Fitting a Minibinder to a Rhodopirellula Transmembrane Protein

A surface that mixes exposed rings with charged side chains asks two things of a binder: it must cover the nonpolar atoms, and it must offer partners to the polar groups it shields from water. The site considered here, on a transmembrane protein from Rhodopirellula (possibly a single domain of it), sets tyrosines and prolines beside arginine and lysines. All structures and binding changes described below are a model's predictions, not observations.

Target sequence: MVDVFAKTPRYVLKDGANPTGPPVISAAADPHSVVIHGFSDKPDYDVFVSASSLELTPYPLVKGFLKNQCELDTDVLRLIVLDPVSPTQACLDATTLQAVLEALRIGSKSVPVSHRLRRDPSSSGYRIEPIACSSPASPLS

Starting binder: PSARELIRELFNKLEKLYGNNPGDADDFMDEARSREELKEKVIDLYAFMPKIIKKEDYLKIIKALN

Structure prediction before any mutation:
Amino acid sequence: MVDVFAKTPRYVLKDGANPTGPPVISAAADPHSVVIHGFSDKPDYDVFVSASSLELTPYPLVKGFLKNQCELDTDVLRLIVLDPVSPTQACLDATTLQAVLEALRIGSKSVPVSHRLRRDPSSSGYRIEPIACSSPASPLS
Amino acid sequence: PSARELIRELFNKLEKLYGNNPGDADDFMDEARSREELKEKVIDLYAFMPKIIKKEDYLKIIKALN
């Protein structure tokens, strides 16, 4: 089994009061998704902001926010993008907000990468793809 | 004033700018397991937000954590 891990995000980006994320393309049959940008270190944040024309503000990612988001409608897939380098990046790694909350609770500096976002060349949006697990682990197997 | 009070005051200013999130300061501080870890978190916060956080406010907090 090969797991992909990334640094636990510590900051989000806000446009005013709301966290921002990449535009996401939703199909009618897919669950509704909420995606935000996340950053683990200042140099990663600096790279992203230098490539952005928007006036974005970093804000610390705290467990109260994560708990509140995870207690909302469970039919919504809530993801955070992990250390993007530009707004036009072709492929983004992401994890769930629940995984980040768990990492903060246990003091882990890493989170599993559970999803990828791929930029659609025919639009400015991203499509969300779950990462296939090389071992579909079952507690019974 | 204590480091915790100074950090709450800082977050009150941030909340006025970005929206009201009561308890963010306490969540931020409670995630630190030690004074040294809290100091590292404050240094990191200022590094991320040097145009928003006044240097004087940052230095007061660092002094209170020493």

Residues belong to the binder unless assigned to the target. The binder's first two helices meet the target's Y59 and P60 and the stretch that follows, while its third lies against target R10, Y11 and P58. Each mutant is built from and compared with the template, meaning the best design so far.

The first swap, M49Q, replaces a loop methionine resting on target P58. It is predicted to diminish binding. Glutamine keeps that contact and adds a hydrogen bond to the proline's backbone, which may not repay the cost of stripping water from an amide.

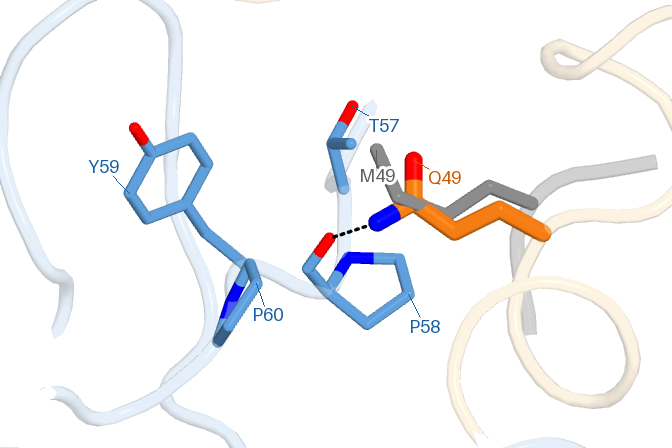
M49Q beside target P58 and Y59, with the old side chain gray, the new one orange and target residues blue. In every panel, a dashed line is a polar contact in that particular model; some don't hold up in repeat predictions, and the text doesn't count them.

D24E, E31Y and D44N alter three acids: D24 hydrogen-bonds to target Y59, E31 to the backbone of target K63, and D44 to target Y11 while forming a salt bridge with target R10. Predicted binding is far weaker. No reliable pose emerges, though losing the salt bridge plausibly contributes.

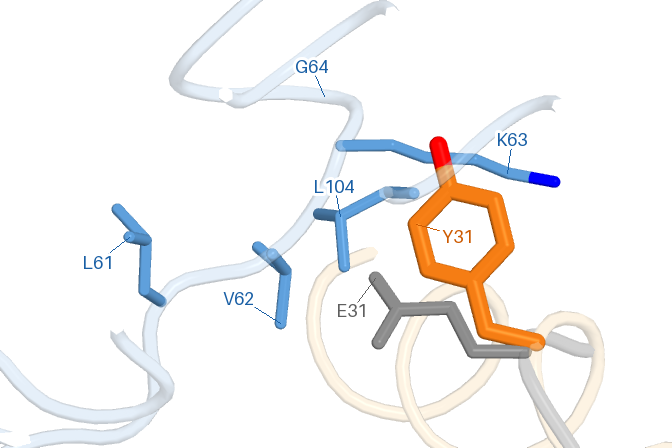
E31Y laid onto the template's pose near target K63 and L104.

R33G removes a loop side chain with no lasting target contact. The prediction hardly moves, and arginine stays. Glycine also finds no partner, as suits a peripheral position.

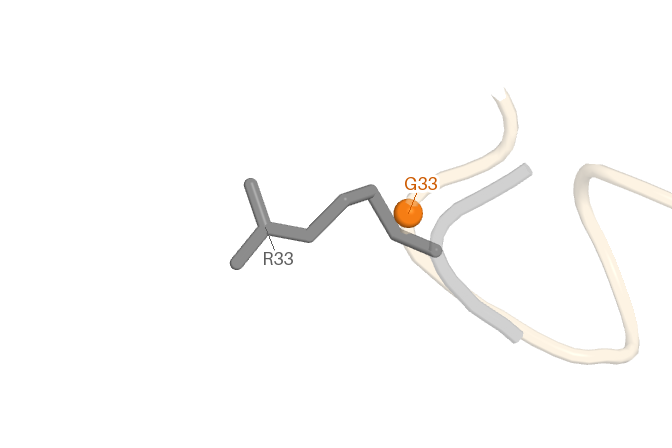
R33G, with no target residue close enough to draw.

F11Y adds a hydroxyl to the first-helix ring lying on target P60. This mutant comes out behind in the prediction. The tyrosine still meets that proline but F28 no longer does, suggesting that the hydroxyl disturbs their shared packing.

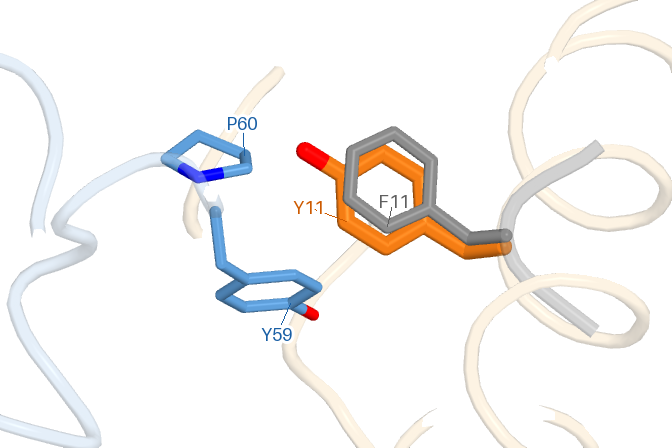
F11Y beside target Y59 and P60.

N21D changes a loop residue without a steady partner, while E31R reverses the charge that meets the backbone of target K63. Together they are expected to hurt greatly. The binder cannot be placed with confidence; arginine may be unwelcome so near a lysine.

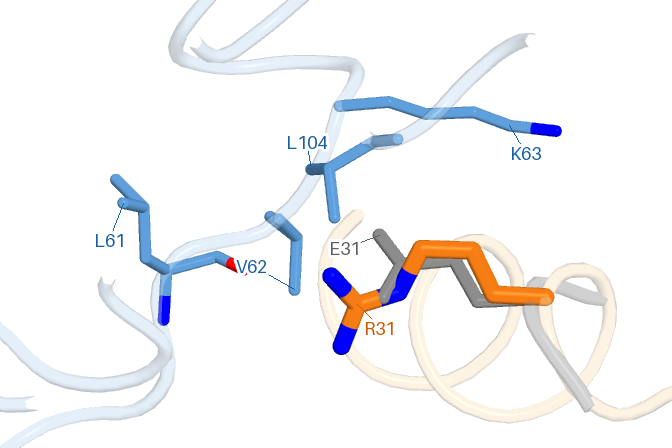
E31R laid onto the template's pose near target K63 and L104.

Y18T shortens a residue covering target T57 and Y59, and L45I reshapes one lying against target Y11 and P60. The pair is far inferior by the score. Its pose is uncertain, but both new residues branch near the backbone, which could strain their helices and spoil the packing.

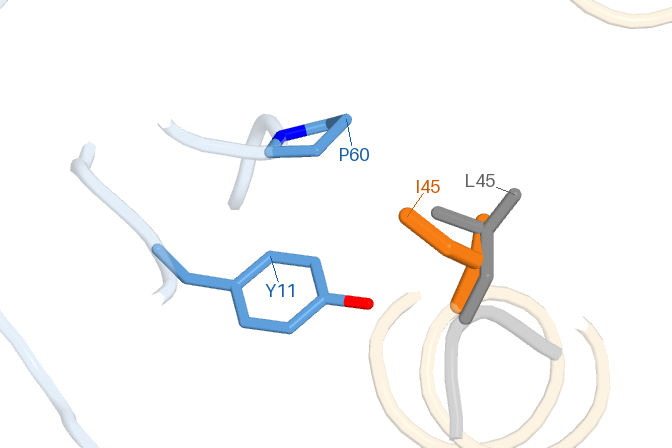
L45I laid onto the template's pose beside target Y11 and P60.

A47S and F48Y sit in the third helix, where A47 grazes target K42 and F48 nestles among target Y11, D41, K42, Y45 and P58. They are predicted to boost binding greatly, and both enter the template. Y48 keeps most of the ring's contacts and hydrogen-bonds to the backbone of target K42, while the S47 backbone bonds to that same lysine. Adding polar links to existing packing probably explains the gain, though neither swap is tested alone.

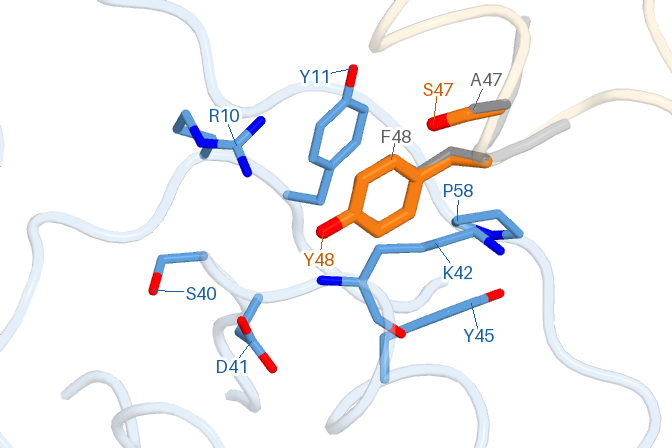
F48Y and A47S among target Y11, K42, Y45 and P58.

D27A, F28M and R33K come next. D27 leans on target V62 and bonds to the backbone of target G64, F28 covers target P60, and R33 now brushes target G107. The mutant falls far behind in the prediction. A27 scarcely reaches the valine, M28 and K33 hold no steady contact, and F11 loses a contact with target Y59. The second helix seems to have lost much of its grip.

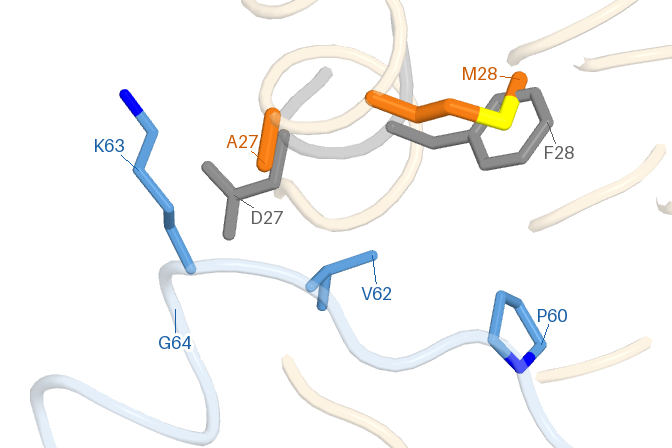
D27A and F28M near target P60, V62 and G64.

F28K puts a charge in place of the ring on target P60, and E31D shortens the acid reaching the backbone of target K63. Modelled binding is much weaker. There is no dependable pose, but lysine is probably a poor cover for proline, and aspartate may fall short of the backbone.

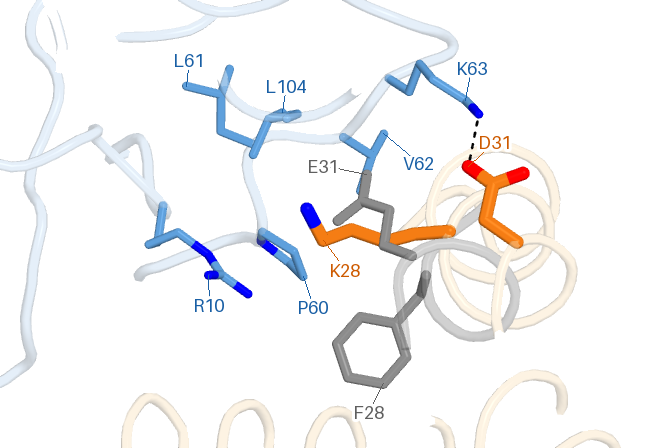
F28K and E31D near target P60 and K63.

N20D alters a loop residue hydrogen-bonded to target K14 and Y59, while Y48H changes the ring among target Y11, K42, Y45 and P58. These swaps are expected to hurt severely. The placement is unresolved; the smaller, more polar histidine may fill the tyrosine's space poorly.

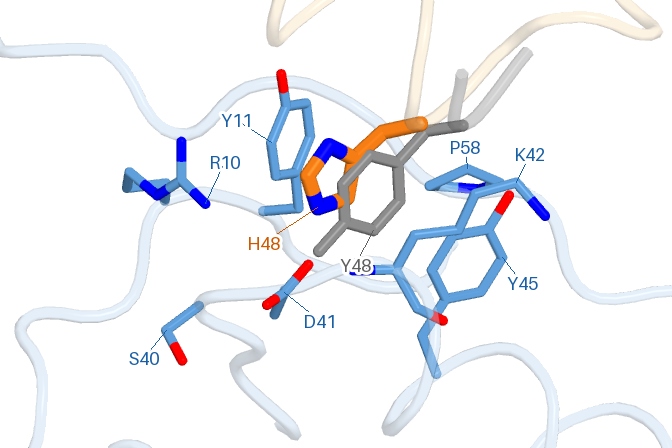
Y48H among target Y11, K42, Y45 and P58.

Another mutant combines Y48H with Y18H and I52L, where Y18 rests on target T57 and I52 just reaches it. It is greatly inferior by the score. Again no trustworthy pose results, which casts suspicion on the shared histidine at 48 without isolating it.

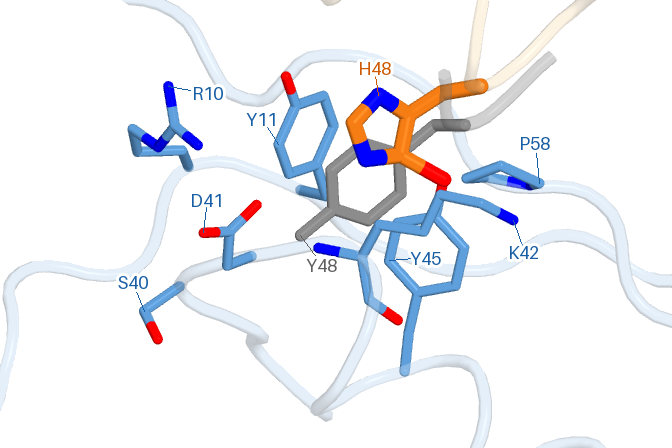
Y48H with target R10, Y11, K42 and Y45 around it.

L17P replaces a first-helix leucine that has no regular contact with the target. It comes out ahead in the prediction and joins the template. Proline gains no firm contact, and F11 and N20 both let go of target Y59, so the contacts do not explain the result. Proline may reshape the end of the helix.

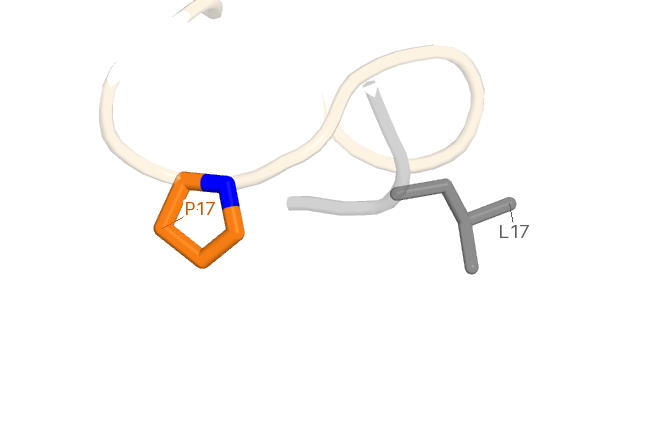
L17P, with the old binder laid onto the new pose and no target residue near enough to draw.

E31Q and K41V change lightly engaged residues: E31 now skims target L61, V62, K63 and L104, and K41 skims target Y11. The pair is predicted to diminish binding sharply. Q31 hydrogen-bonds to target R10 and V41 remains marginal, while D44 loses its hold on target Y11. That indirect loss may outweigh the new bond.

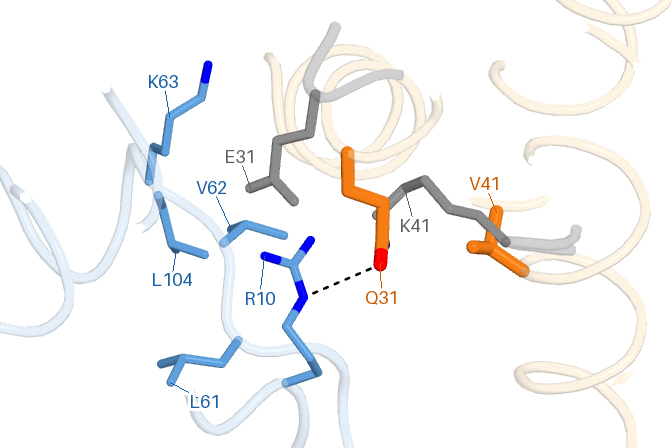
E31Q and K41V with target R10, K63 and L104.

Y18V replaces a ring now grazing target G16 and A17, and D24F an acid that bonds to target Y59 and touches target V62. Predicted binding is about level, so the template stands. F24 spreads over target Y59, V62, G64 and F65, and V18 makes a backbone hydrogen bond with target A17. The wider contact perhaps only offsets the aspartate's lost bond.

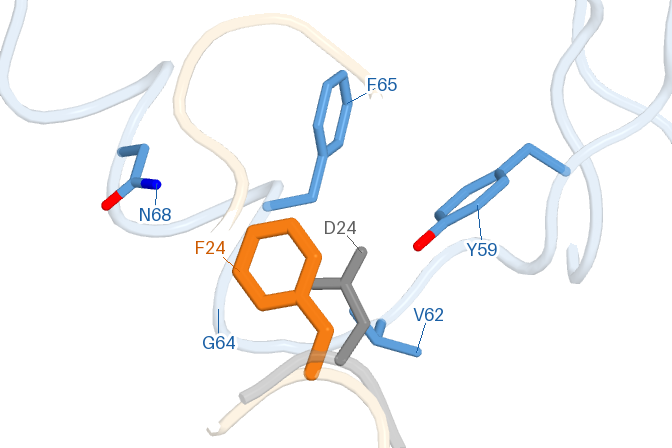
D24F among target Y59, V62, G64 and F65.

F11W enlarges the ring on target P60, while E15L and E31M replace acids that lightly touch target Y59 and the patch around target L104, respectively. This mutant is superior by the score and becomes the template. W11 keeps the proline contact and hydrogen-bonds to target Y59, L15 lies against that tyrosine, and M31 meets target L104. Better nonpolar coverage and the indole's hydrogen bond are likely contributors.

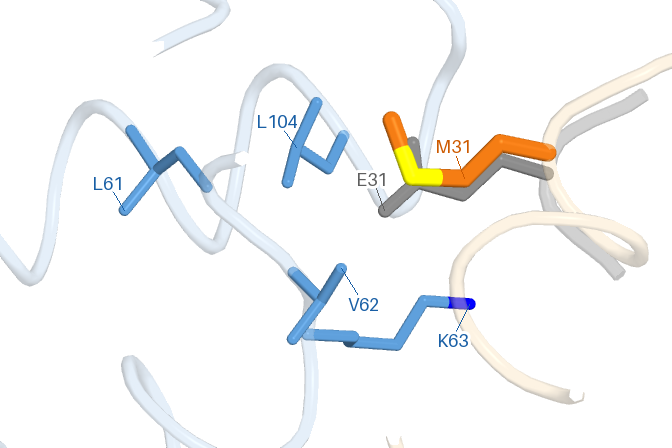
E31M near target L61, V62, K63 and L104.

K16L and P50K alter residues without stable partners, and M31E restores the acid where methionine meets target L104. The prediction is essentially unchanged, and none is kept. L16 and K50 stay unengaged, E31 makes only glancing contacts, and D44 releases target Y11. This suggests that neither the methionine nor that D44 contact is indispensable.

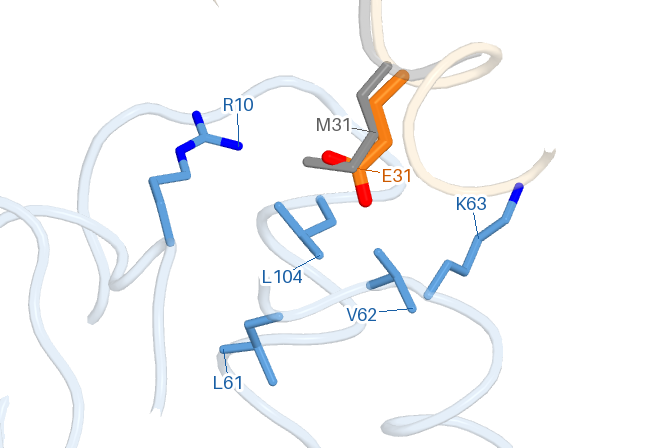
M31E near target R10, K63 and L104.

P17W, D27L and M31I replace a proline brushing target G16 and A17, the aspartate against target V62 and G64, and the methionine on target L104. Computed binding is far weaker. No convincing pose is found, but leucine cannot supply the aspartate's hydrogen bond, which is one possible cause.

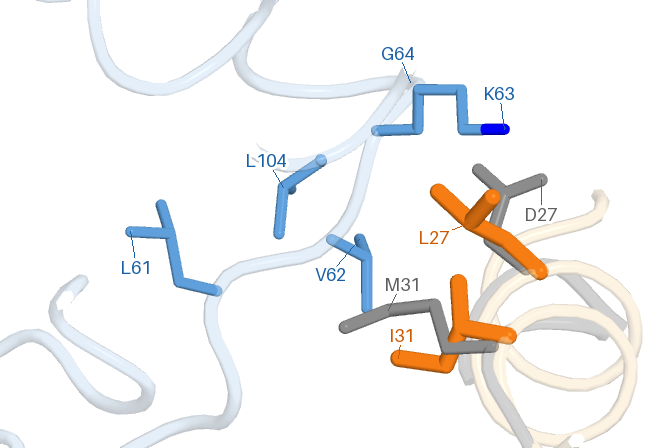
D27L and M31I laid onto the template's pose near target V62, G64 and L104.

The best design overall carries F11W, E15L, L17P, E31M, A47S and F48Y. It comes out far ahead of the start in the prediction, with a confidently modelled interface.

Final binder: PSARELIRELWNKLLKPYGNNPGDADDFMDMARSREELKEKVIDLYSYMPKIIKKEDYLKIIKALN

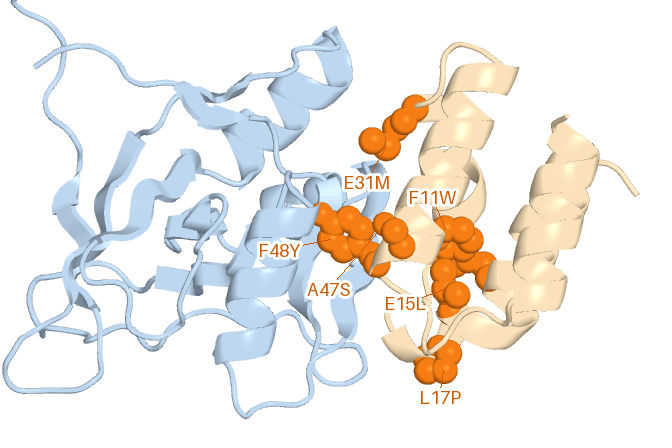
The final complex, with the target pale blue, the binder pale orange and side chains that differ from the start as orange spheres.

The predictions favor a binder that covers this target's tyrosines and prolines with nonpolar side chains and adds hydrogen bonds around them. Tyrosine at 48, alongside S47, engages target K42, and tryptophan at 11, alongside L15, engages target Y59. F28 and L45 cover target P60, and M49 covers target P58. Aspartates at 27 and 44 suit the backbone of target G64 and the charge of target R10. Proline is preferred to leucine at 17, while 31 accommodates methionine or glutamate. The predictions disfavor glutamine at 49 and tyrosine at 11. On the less certain evidence of combined swaps, they also argue against histidine at 48, losing the ring at 28, and giving up the aspartate at 27 or 44.